# Side-chain swaps in a minibinder against an archaeal arginine–tRNA ligase

The binder covered a largely helical, hydrophobic surface of arginine–tRNA ligase from a Candidatus Bathyarchaeota archaeon, bordered by charged residues and a loop. It was 63 residues long and formed three helices.

Target sequence: MKESIAERISISAVRYAMLSVEAVKSTNFVWDRALNFEANSAPFINYAYTRGLGILKKLGKLERPTTFDRLNEPVEQNLILSLARFPETFARSAEELNPTLLCLYANQVAQRFHEFYEKSDISHLADEKLKLQRAALVEASSTVLKSVVSLLGFELAERM

Starting binder: MRRLLARFLRSEEDVEEFLDIFELIVALISSLSSDNSELEEDLDEFKRFLRFVRRNVFRRLRR

Computed backbone of the complex, before any changes:
């Protein structure tokens, strides 16, 4: 008997939930939480990635800025702070053999990216320097998300 | 750590893209770190990490 499409999608959600901090053995797996787009979940992380790719595709190739003096908003700075933690997170995950650390980190970056995305104009921005700097932040964020998820053995969809 | 890097940096192009973007992250952190000692430590660790990755790339690209 063929499994439904919903069952196949649910398998990836279960795999993520088992790798995260949620205590599956002490609390029953909850489908609504695992599939919750706004919760600590694989779809939440993937959505941040696809949002980032969409911006970059719309903008095309842009010159890389050499300074980032226009990134003064709290949402921009919070996202940068999260990206800065990648090496420590990578090293701890490898040393402790603990993929849960990578799941939590990916979720944090995704959350900060969503907050940045919701409050920041990029495509229609008249200030070209700020536009380039924000685009660079998008590119960095998307690459970090892809890198962390690849370390977990998952592949992110480029469209959702 | 080397094996972990090999799992996700499988080609010369993957490595170059990774290094290029992570240098961008160094520049982003540098922009914020001028008056924050905690960020200065994160920046130093990030730079050390990139040197580690380059060293492993260099060894793999040599024949």
């Amino acid at each position: 008997m063929k499994e439904s499409i919903a069952e196949r999608i649910s398998i990836s959600a279960v795999r993520y939930a088992m790798l995260s901090v949620e205590a599956v053995k002490s609390t029953n797996f909850v489908w609504d939480r695992a599939l919750n787009f706004e919760a600590n979940s694989a779809p939440f992380i993937n959505y941040a990635y696809t949002r980032g790719l969409g911006i970059l595709k719309k903008l095309g190739k842009l010159e890389r800025p050499t300074t980032f003096d226009r990134l003064n908003e709290p949402v921009e700075q919070n996202l940068i702070l999260s990206l800065a933690r990648f090496p420590e997170t990578f090293a701890r995950s490898a040393e402790e053999l603990n993929p849960t650390l990578l799941c939590l980190y990916a979720n944090q970056v995704a959350q900060r990216f969503h907050e940045f995305y919701e409050k920041s104009d990029i495509s229609h921005l008249a200030d070209e320097k700020l536009k380039l700097q924000r685009a660079a932040l998008v590119e960095a964020s998307s690459t970090v998300l892809k890198s962390v998820v690849s370390l977990l053995g998952f592949e992110l969809a480029e469209r959702m | 750590m080397r094996r972990l890097l090999a799992r996700f940096l499988r080609s010369e192009e993957d490595v170059e893209e990774f290094l290029d973007i992570f240098e961008l992250i160094v520049a982003l952190i540098s922009s914020l770190s001028s008056d924050n000692s905690e960020l200065e430590e994160d920046l130093d660790e990030f730079k050390r990490f990139l040197r580690f990755v380059r060293r492993n790339v260099f060894r793999r690209l040599r024949r």

All structures and binding outcomes were computed, and none was measured. Each variant was made from, and compared with, the best design so far, called the working design.

## Ile25→Trp

Binder Ile25, in helix 2, rested on target Ala140. Swapping it for Trp sent computed binding sharply down, and no reliable pose emerged. The large indole probably could not fit where the helices met closely.

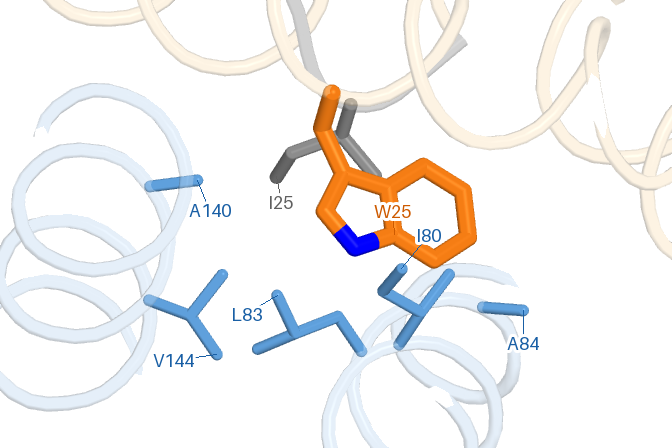
Ile25→Trp near target Leu83, Ala84 and Ala140, with the old side chain gray, the new one orange and target residues blue. Dashes in these pictures mark polar contacts in a single prediction; the text follows the consensus of the predictions, so the two can differ.

## Phe22→Pro and Phe46→Ser

Binder Phe22 (helix 2) touched target Phe86, Thr143 and Val144, and Phe46 (helix 3) touched target Ala84 and Pro87. The variant was a far poorer predicted binder. Its placement was uncertain. Losing both rings plausibly removed much hydrophobic packing, and proline may also have distorted helix 2.

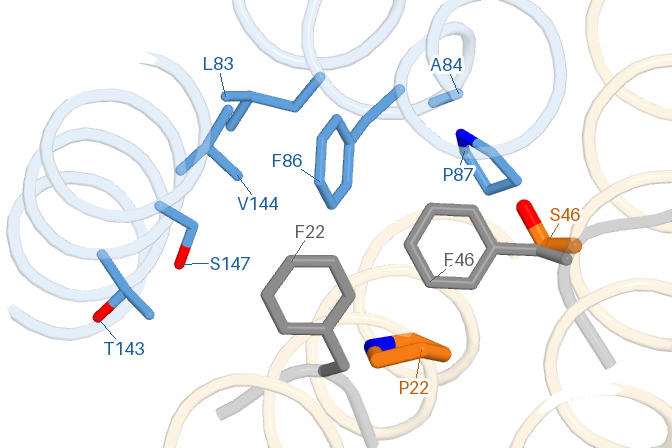
Phe22→Pro and Phe46→Ser with target Ala84, Phe86, Pro87, Thr143 and Val144.

## Leu4→Gly, Leu32→Arg and Phe46→Tyr

Binder Leu4 (helix 1) met target Phe90, Ala94 and Leu151, the loop residue Leu32 met target Gln77 and Ile80, and Phe46 met target Ala84 and Pro87. Predicted affinity was lower with these swaps.

The pose shifted, and Gly4 only grazed target Leu151. Arg32 hydrogen-bonded to target Asn72 and the backbone of Phe68 and Leu71, while Tyr46 added a bond to the target's Leu83 backbone. These gains apparently did not offset the lost leucine packing and the loss of binder Asp20's salt bridge to target Arg64.

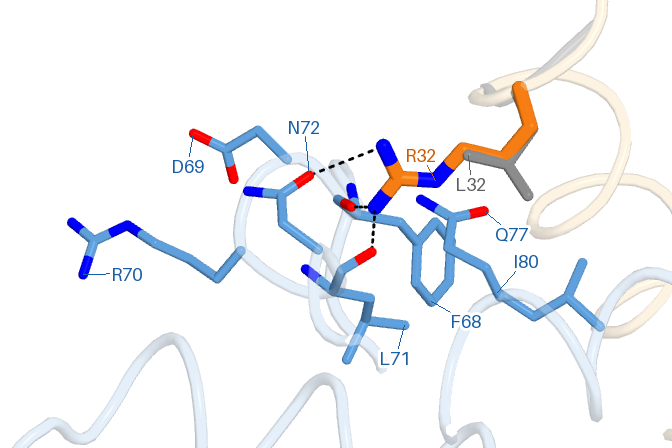
Leu32→Arg with target Phe68, Leu71, Asn72, Gln77 and Ile80.

## Phe8→Gln and Ile29→Thr

Binder Phe8 (helix 1) lay against target Ser147, Ser150 and Leu151, and Ile29 (helix 2) against target Ala84. Computed binding stayed about level, so the swaps were not kept. Gln8 retained target Leu151, and Thr29 brushed target Ile80 and Ala84. In the shifted pose, binder Phe18 reached target Ser147, perhaps compensating for lost packing.

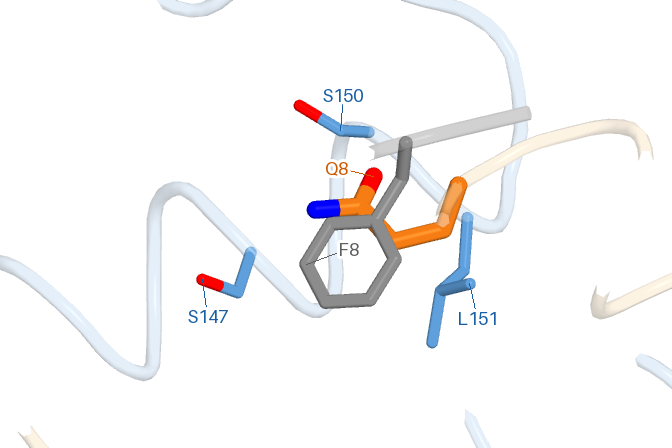
Phe8→Gln with target Ser147, Ser150 and Leu151.

## Ile21→Phe, Glu45→His and Phe46→Trp

Binder Ile21 (helix 2) contacted target Glu139, Ala140 and Thr143. In helix 3, Glu45 sat against the like-charged target Glu88, and Phe46 against target Ala84 and Pro87. This combination was expected to be a weaker binder.

His45 removed the charge conflict, and Trp46 gained target Phe86 and a hydrogen bond to the Ala84 backbone. However, Phe21 lost target Glu139, binder Phe22 lost target Phe86 and Val144, and the salt bridge to target Arg64 broke. The larger rings may have crowded out existing packing.

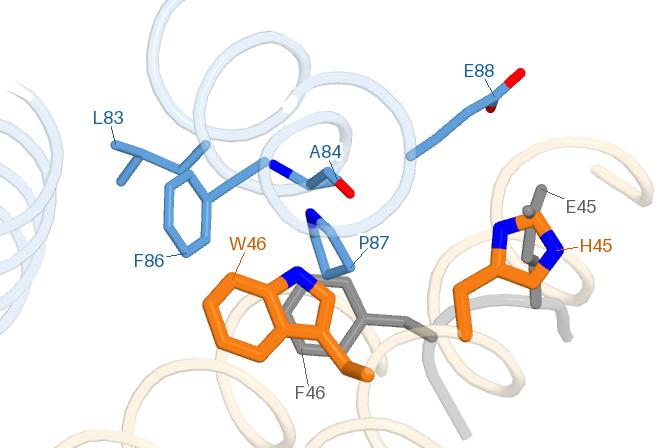
Glu45→His and Phe46→Trp with target Ala84, Phe86, Pro87 and Glu88.

## Leu24→Arg

In helix 2, binder Leu24 nestled among target Arg64, Phe68 and Ala136. Predicted affinity was much lower with Arg there, and the complex could not be modelled with confidence. The likely cause was a positive charge placed at a hydrophobic contact beside target Arg64.

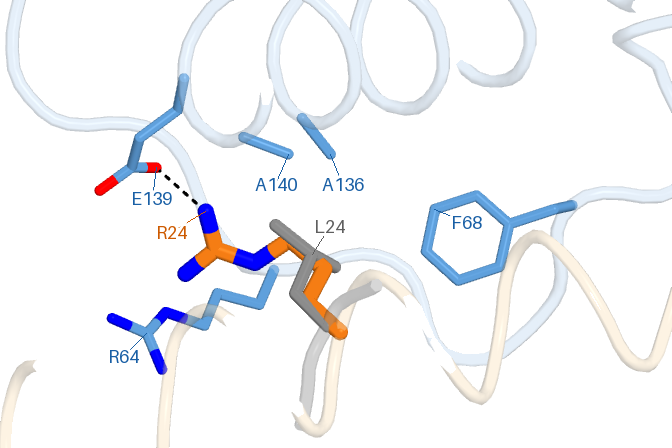
Leu24→Arg with target Arg64, Phe68 and Ala136.

## Arg7→Thr and Asp20→Glu

Binder Arg7 (helix 1) had no consistent target contact, while Asp20 (helix 2) formed a salt bridge with target Arg64. Computed binding went up, and this variant became the working design.

Thr7 lightly touched target Ser150 and Leu151, and Glu20 kept the bridge, although binder Leu24 lost target Phe68 and Ala136. The longer acid may have reached its partner more comfortably, but neither swap was tested alone.

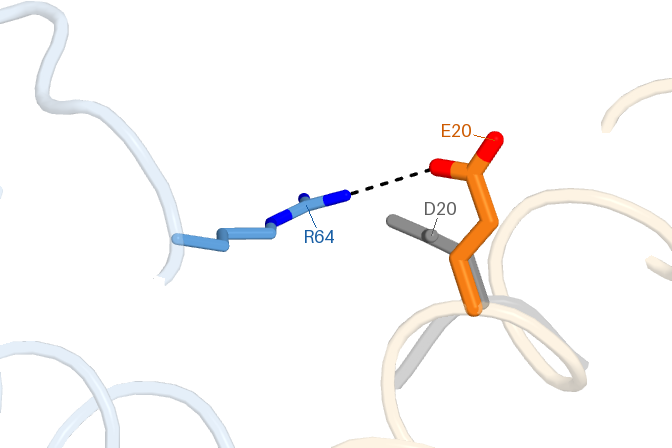
Asp20→Glu with target Arg64.

## Leu28→Met

Binder Leu28, in helix 2, sat among target Phe68, Ile80 and Leu137. The Met variant was a better predicted binder and was carried forward.

Met28 kept those partners and added target Ala136. Binder Leu24 regained target Phe68, and binder Glu17 formed a salt bridge with target Arg64. A longer, flexible side chain probably filled this hydrophobic hollow better than branched leucine.

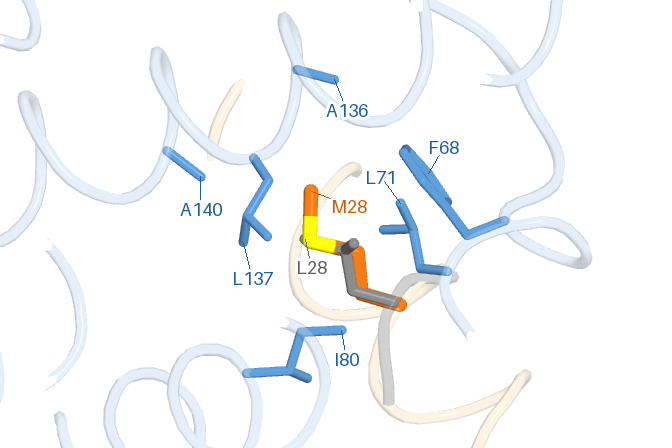
Leu28→Met with target Phe68, Ile80, Ala136 and Leu137.

## Met1→Phe

The binder's N-terminal Met1 leaned on target Phe90. With Phe in its place, computed binding went down. The ring still met target Phe90 and also reached Ala91, so the contacts did not explain the decline.

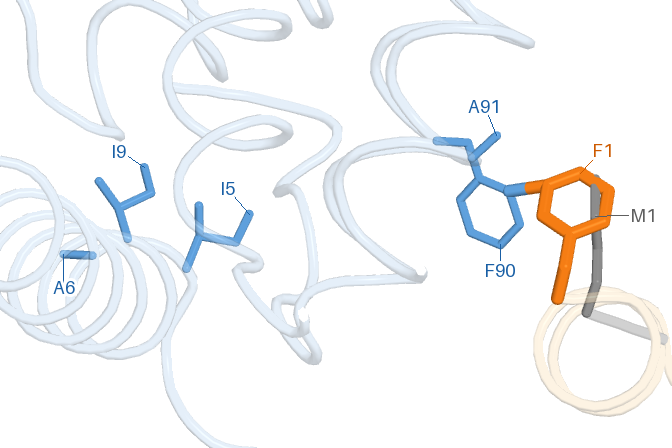
Met1→Phe with target Phe90 and Ala91.

## Phe8→Ile

Binder Phe8 covered target Ser147, Ser150 and Leu151. Predicted affinity was essentially unchanged by Ile, and the working design stood. Ile8 exchanged target Ser150 for Phe90. Together with the Gln variant, this suggested that the position did not need a ring.

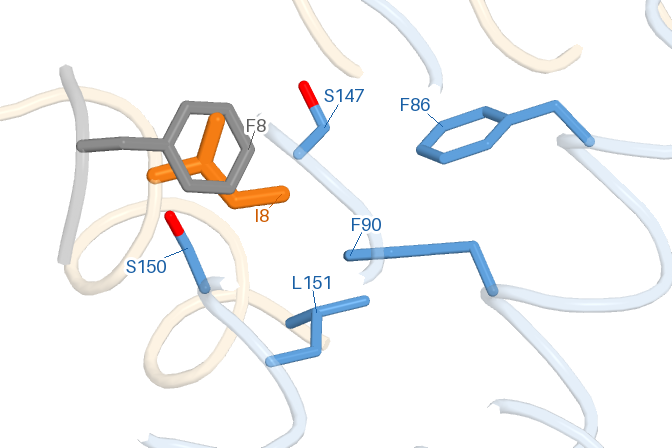
Phe8→Ile with target Phe90, Ser147, Ser150 and Leu151.

## Met1→Leu and Leu24→Gln

Binder Met1 touched target Phe90, and Leu24 touched target Arg64 and Phe68. The result was a poorer predicted binder.

Both new residues kept those contacts, and Gln24 added a hydrogen bond to the target's Pro65 backbone. A cost for burying polar atoms at binder position 24 would fit the Arg variant too, though Leu1 may have contributed.

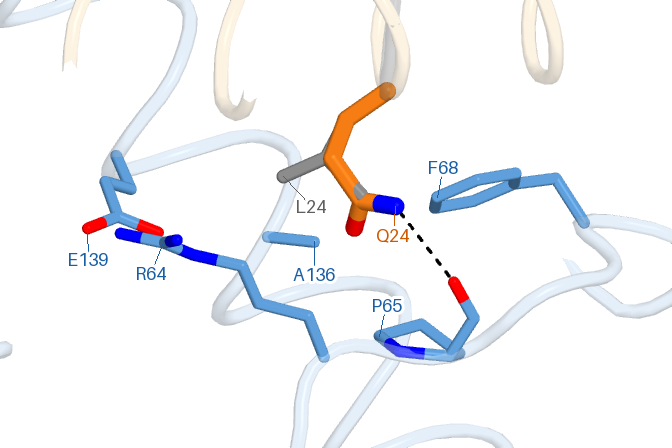
Leu24→Gln with target Arg64, Pro65 and Phe68.

## Ala27→Gly, Glu41→Arg and Asp42→Leu

Binder Ala27 (helix 2) touched target Phe68. In helix 3, Glu41 had no lasting target contact, and Asp42 paired with target Arg85 but lay near the like-charged Glu88. Predicted affinity was higher, and all three swaps entered the working design.

Gly27 only skimmed target Phe68. Arg41 formed a salt bridge with target Glu88 despite the nearby Arg85, and Leu42 settled against target Ala84 and Arg85. Binder Glu38 took over the bridge to target Arg85, and binder Leu32 reached target Leu81. Better charge matching and added hydrophobic contact were plausible reasons, although the swaps' separate effects were unknown.

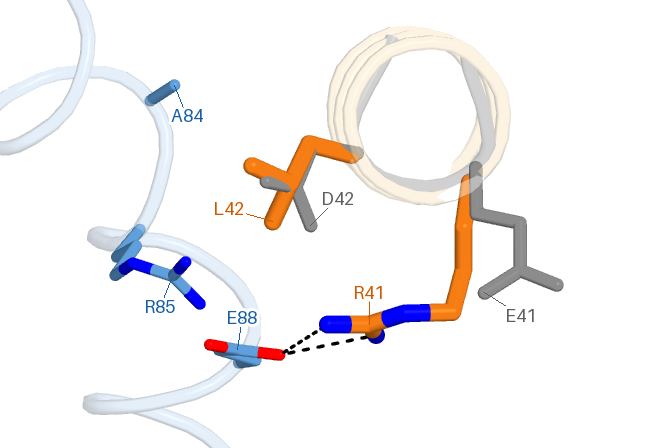
Glu41→Arg and Asp42→Leu with target Ala84, Arg85 and Glu88.

## Glu38→Tyr and Arg41→Lys

In helix 3, binder Glu38 and Arg41 formed salt bridges with target Arg85 and Glu88, respectively. Computed binding hardly moved, and the swaps were set aside. Tyr38 hydrogen-bonded to target Arg85, Lys41 found no steady partner, and binder Leu42 lost target Arg85. These particular bridges therefore appeared dispensable.

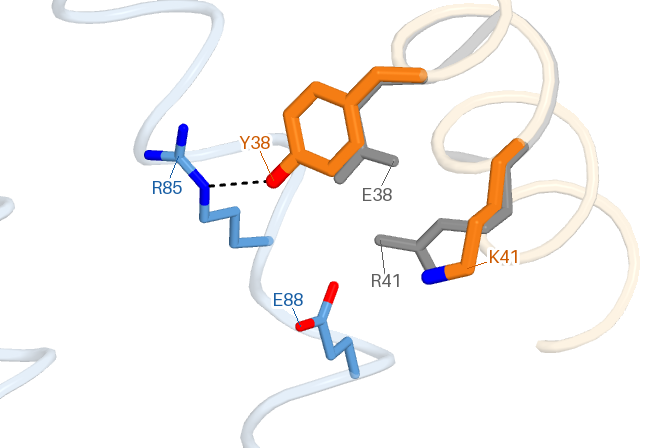
Glu38→Tyr and Arg41→Lys with target Arg85 and Glu88.

## Met1→Trp and Ile25→Met

Binder Met1 lay on target Phe90 and Ala91, and Ile25 on target Leu83 and Ala140. The variant was expected to be a much weaker binder.

Trp1 kept its partners and Met25 added target Val144, but binder Phe22 lost target Thr143 and binder Leu24 lost target Ala136. A longer residue at binder position 25 may have unsettled helix 2, as Trp seemed to. Either swap could have been responsible, since Phe at binder position 1 had also lowered predicted affinity.

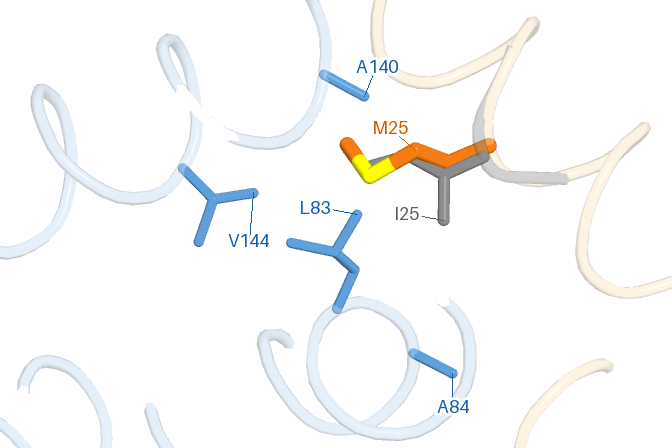
Ile25→Met with target Leu83, Ala140 and Val144.

## Ser31→Ala and Phe58→Leu

Binder Ser31 (helix 2) touched target Phe68 and hydrogen-bonded to its backbone, while Phe58 (helix 3) made no regular target contact. Computed binding went up, and both swaps were adopted.

Ala31 stayed against target Phe68 without the hydrogen bond, and Leu58 remained outside the interface. Alanine may have suited the aromatic neighbor or stabilized the helix, but an indirect effect of Leu58 could not be excluded.

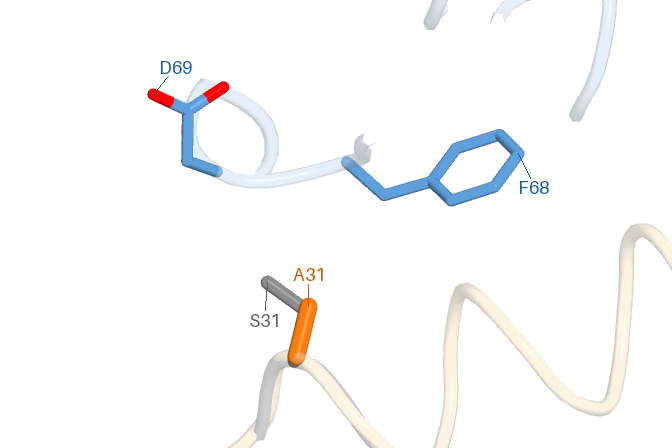
Ser31→Ala with target Phe68 and Asp69.

## Phe8→Ile and Glu13→Lys

Binder Phe8 again met target Ser147, Ser150 and Leu151, whereas Glu13 (helix 2) had no stable target partner. Predicted affinity remained about the same, and neither swap was retained. Ile8 made the same contacts and Lys13 made no steady ones, consistent with tolerance at both positions.

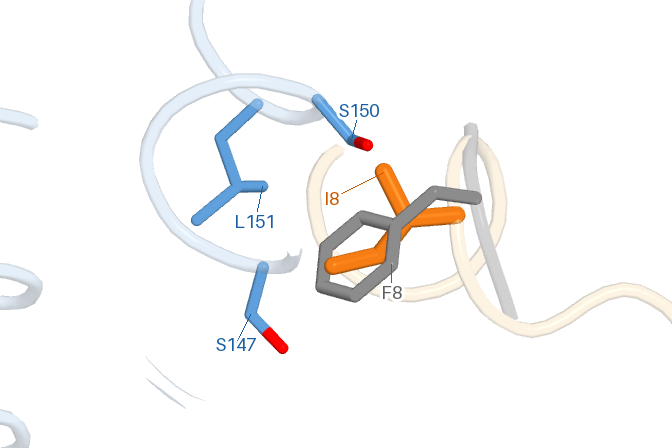
Phe8→Ile with target Ser147, Ser150 and Leu151.

## The final design

The best design carried Arg7→Thr, Asp20→Glu, Ala27→Gly, Leu28→Met, Ser31→Ala, Glu41→Arg, Asp42→Leu and Phe58→Leu. It was a far better predicted binder than the start, with a confidently modelled interface.

Final binder: MRRLLATFLRSEEDVEEFLEIFELIVGMISALSSDNSELERLLDEFKRFLRFVRRNVLRRLRR

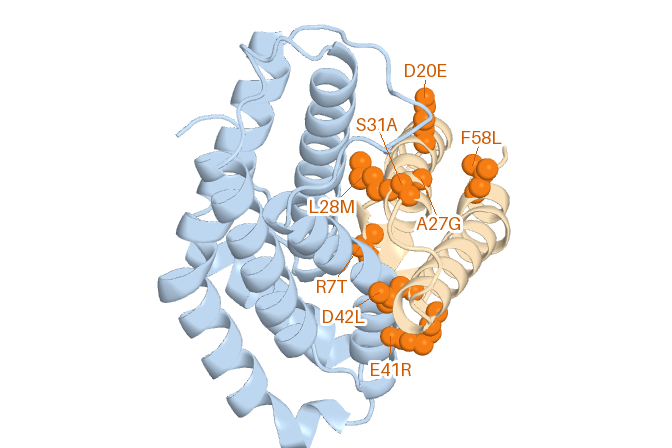
The final complex, with the target pale blue, the binder pale orange and side chains that differ from the start as orange spheres.

## What the target wants from a binder

The predictions favored a closely fitted hydrophobic face on helix 2: binder Ile21 and Ile25 over target Ala140, Phe22 against target Phe86 and Val144, and Leu24 beside target Phe68. Flexible Met28 suited the hollow around target Phe68, Ile80 and Leu137, the only gain traced to a single swap. Binder Phe46 and Phe49 covered target Pro87, and Leu4 and Leu5 met target Phe90, though none was changed alone.

At the edges, the favored designs placed acidic binder residues 17 and 20 near target Arg64, Leu42 against target Ala84 and Arg85, and small Ala31 by target Phe68. Binder position 8 tolerated substitution, as did 38 and 41 when changed together.

The predictions argued against Trp at binder position 25, Arg at 24 and Phe at 1. Less certainly, they disfavored Met at 25, Gln at 24, Pro at 22 and replacing Phe46. Added hydrogen bonds did not rescue predicted binding in variants that disturbed hydrophobic packing.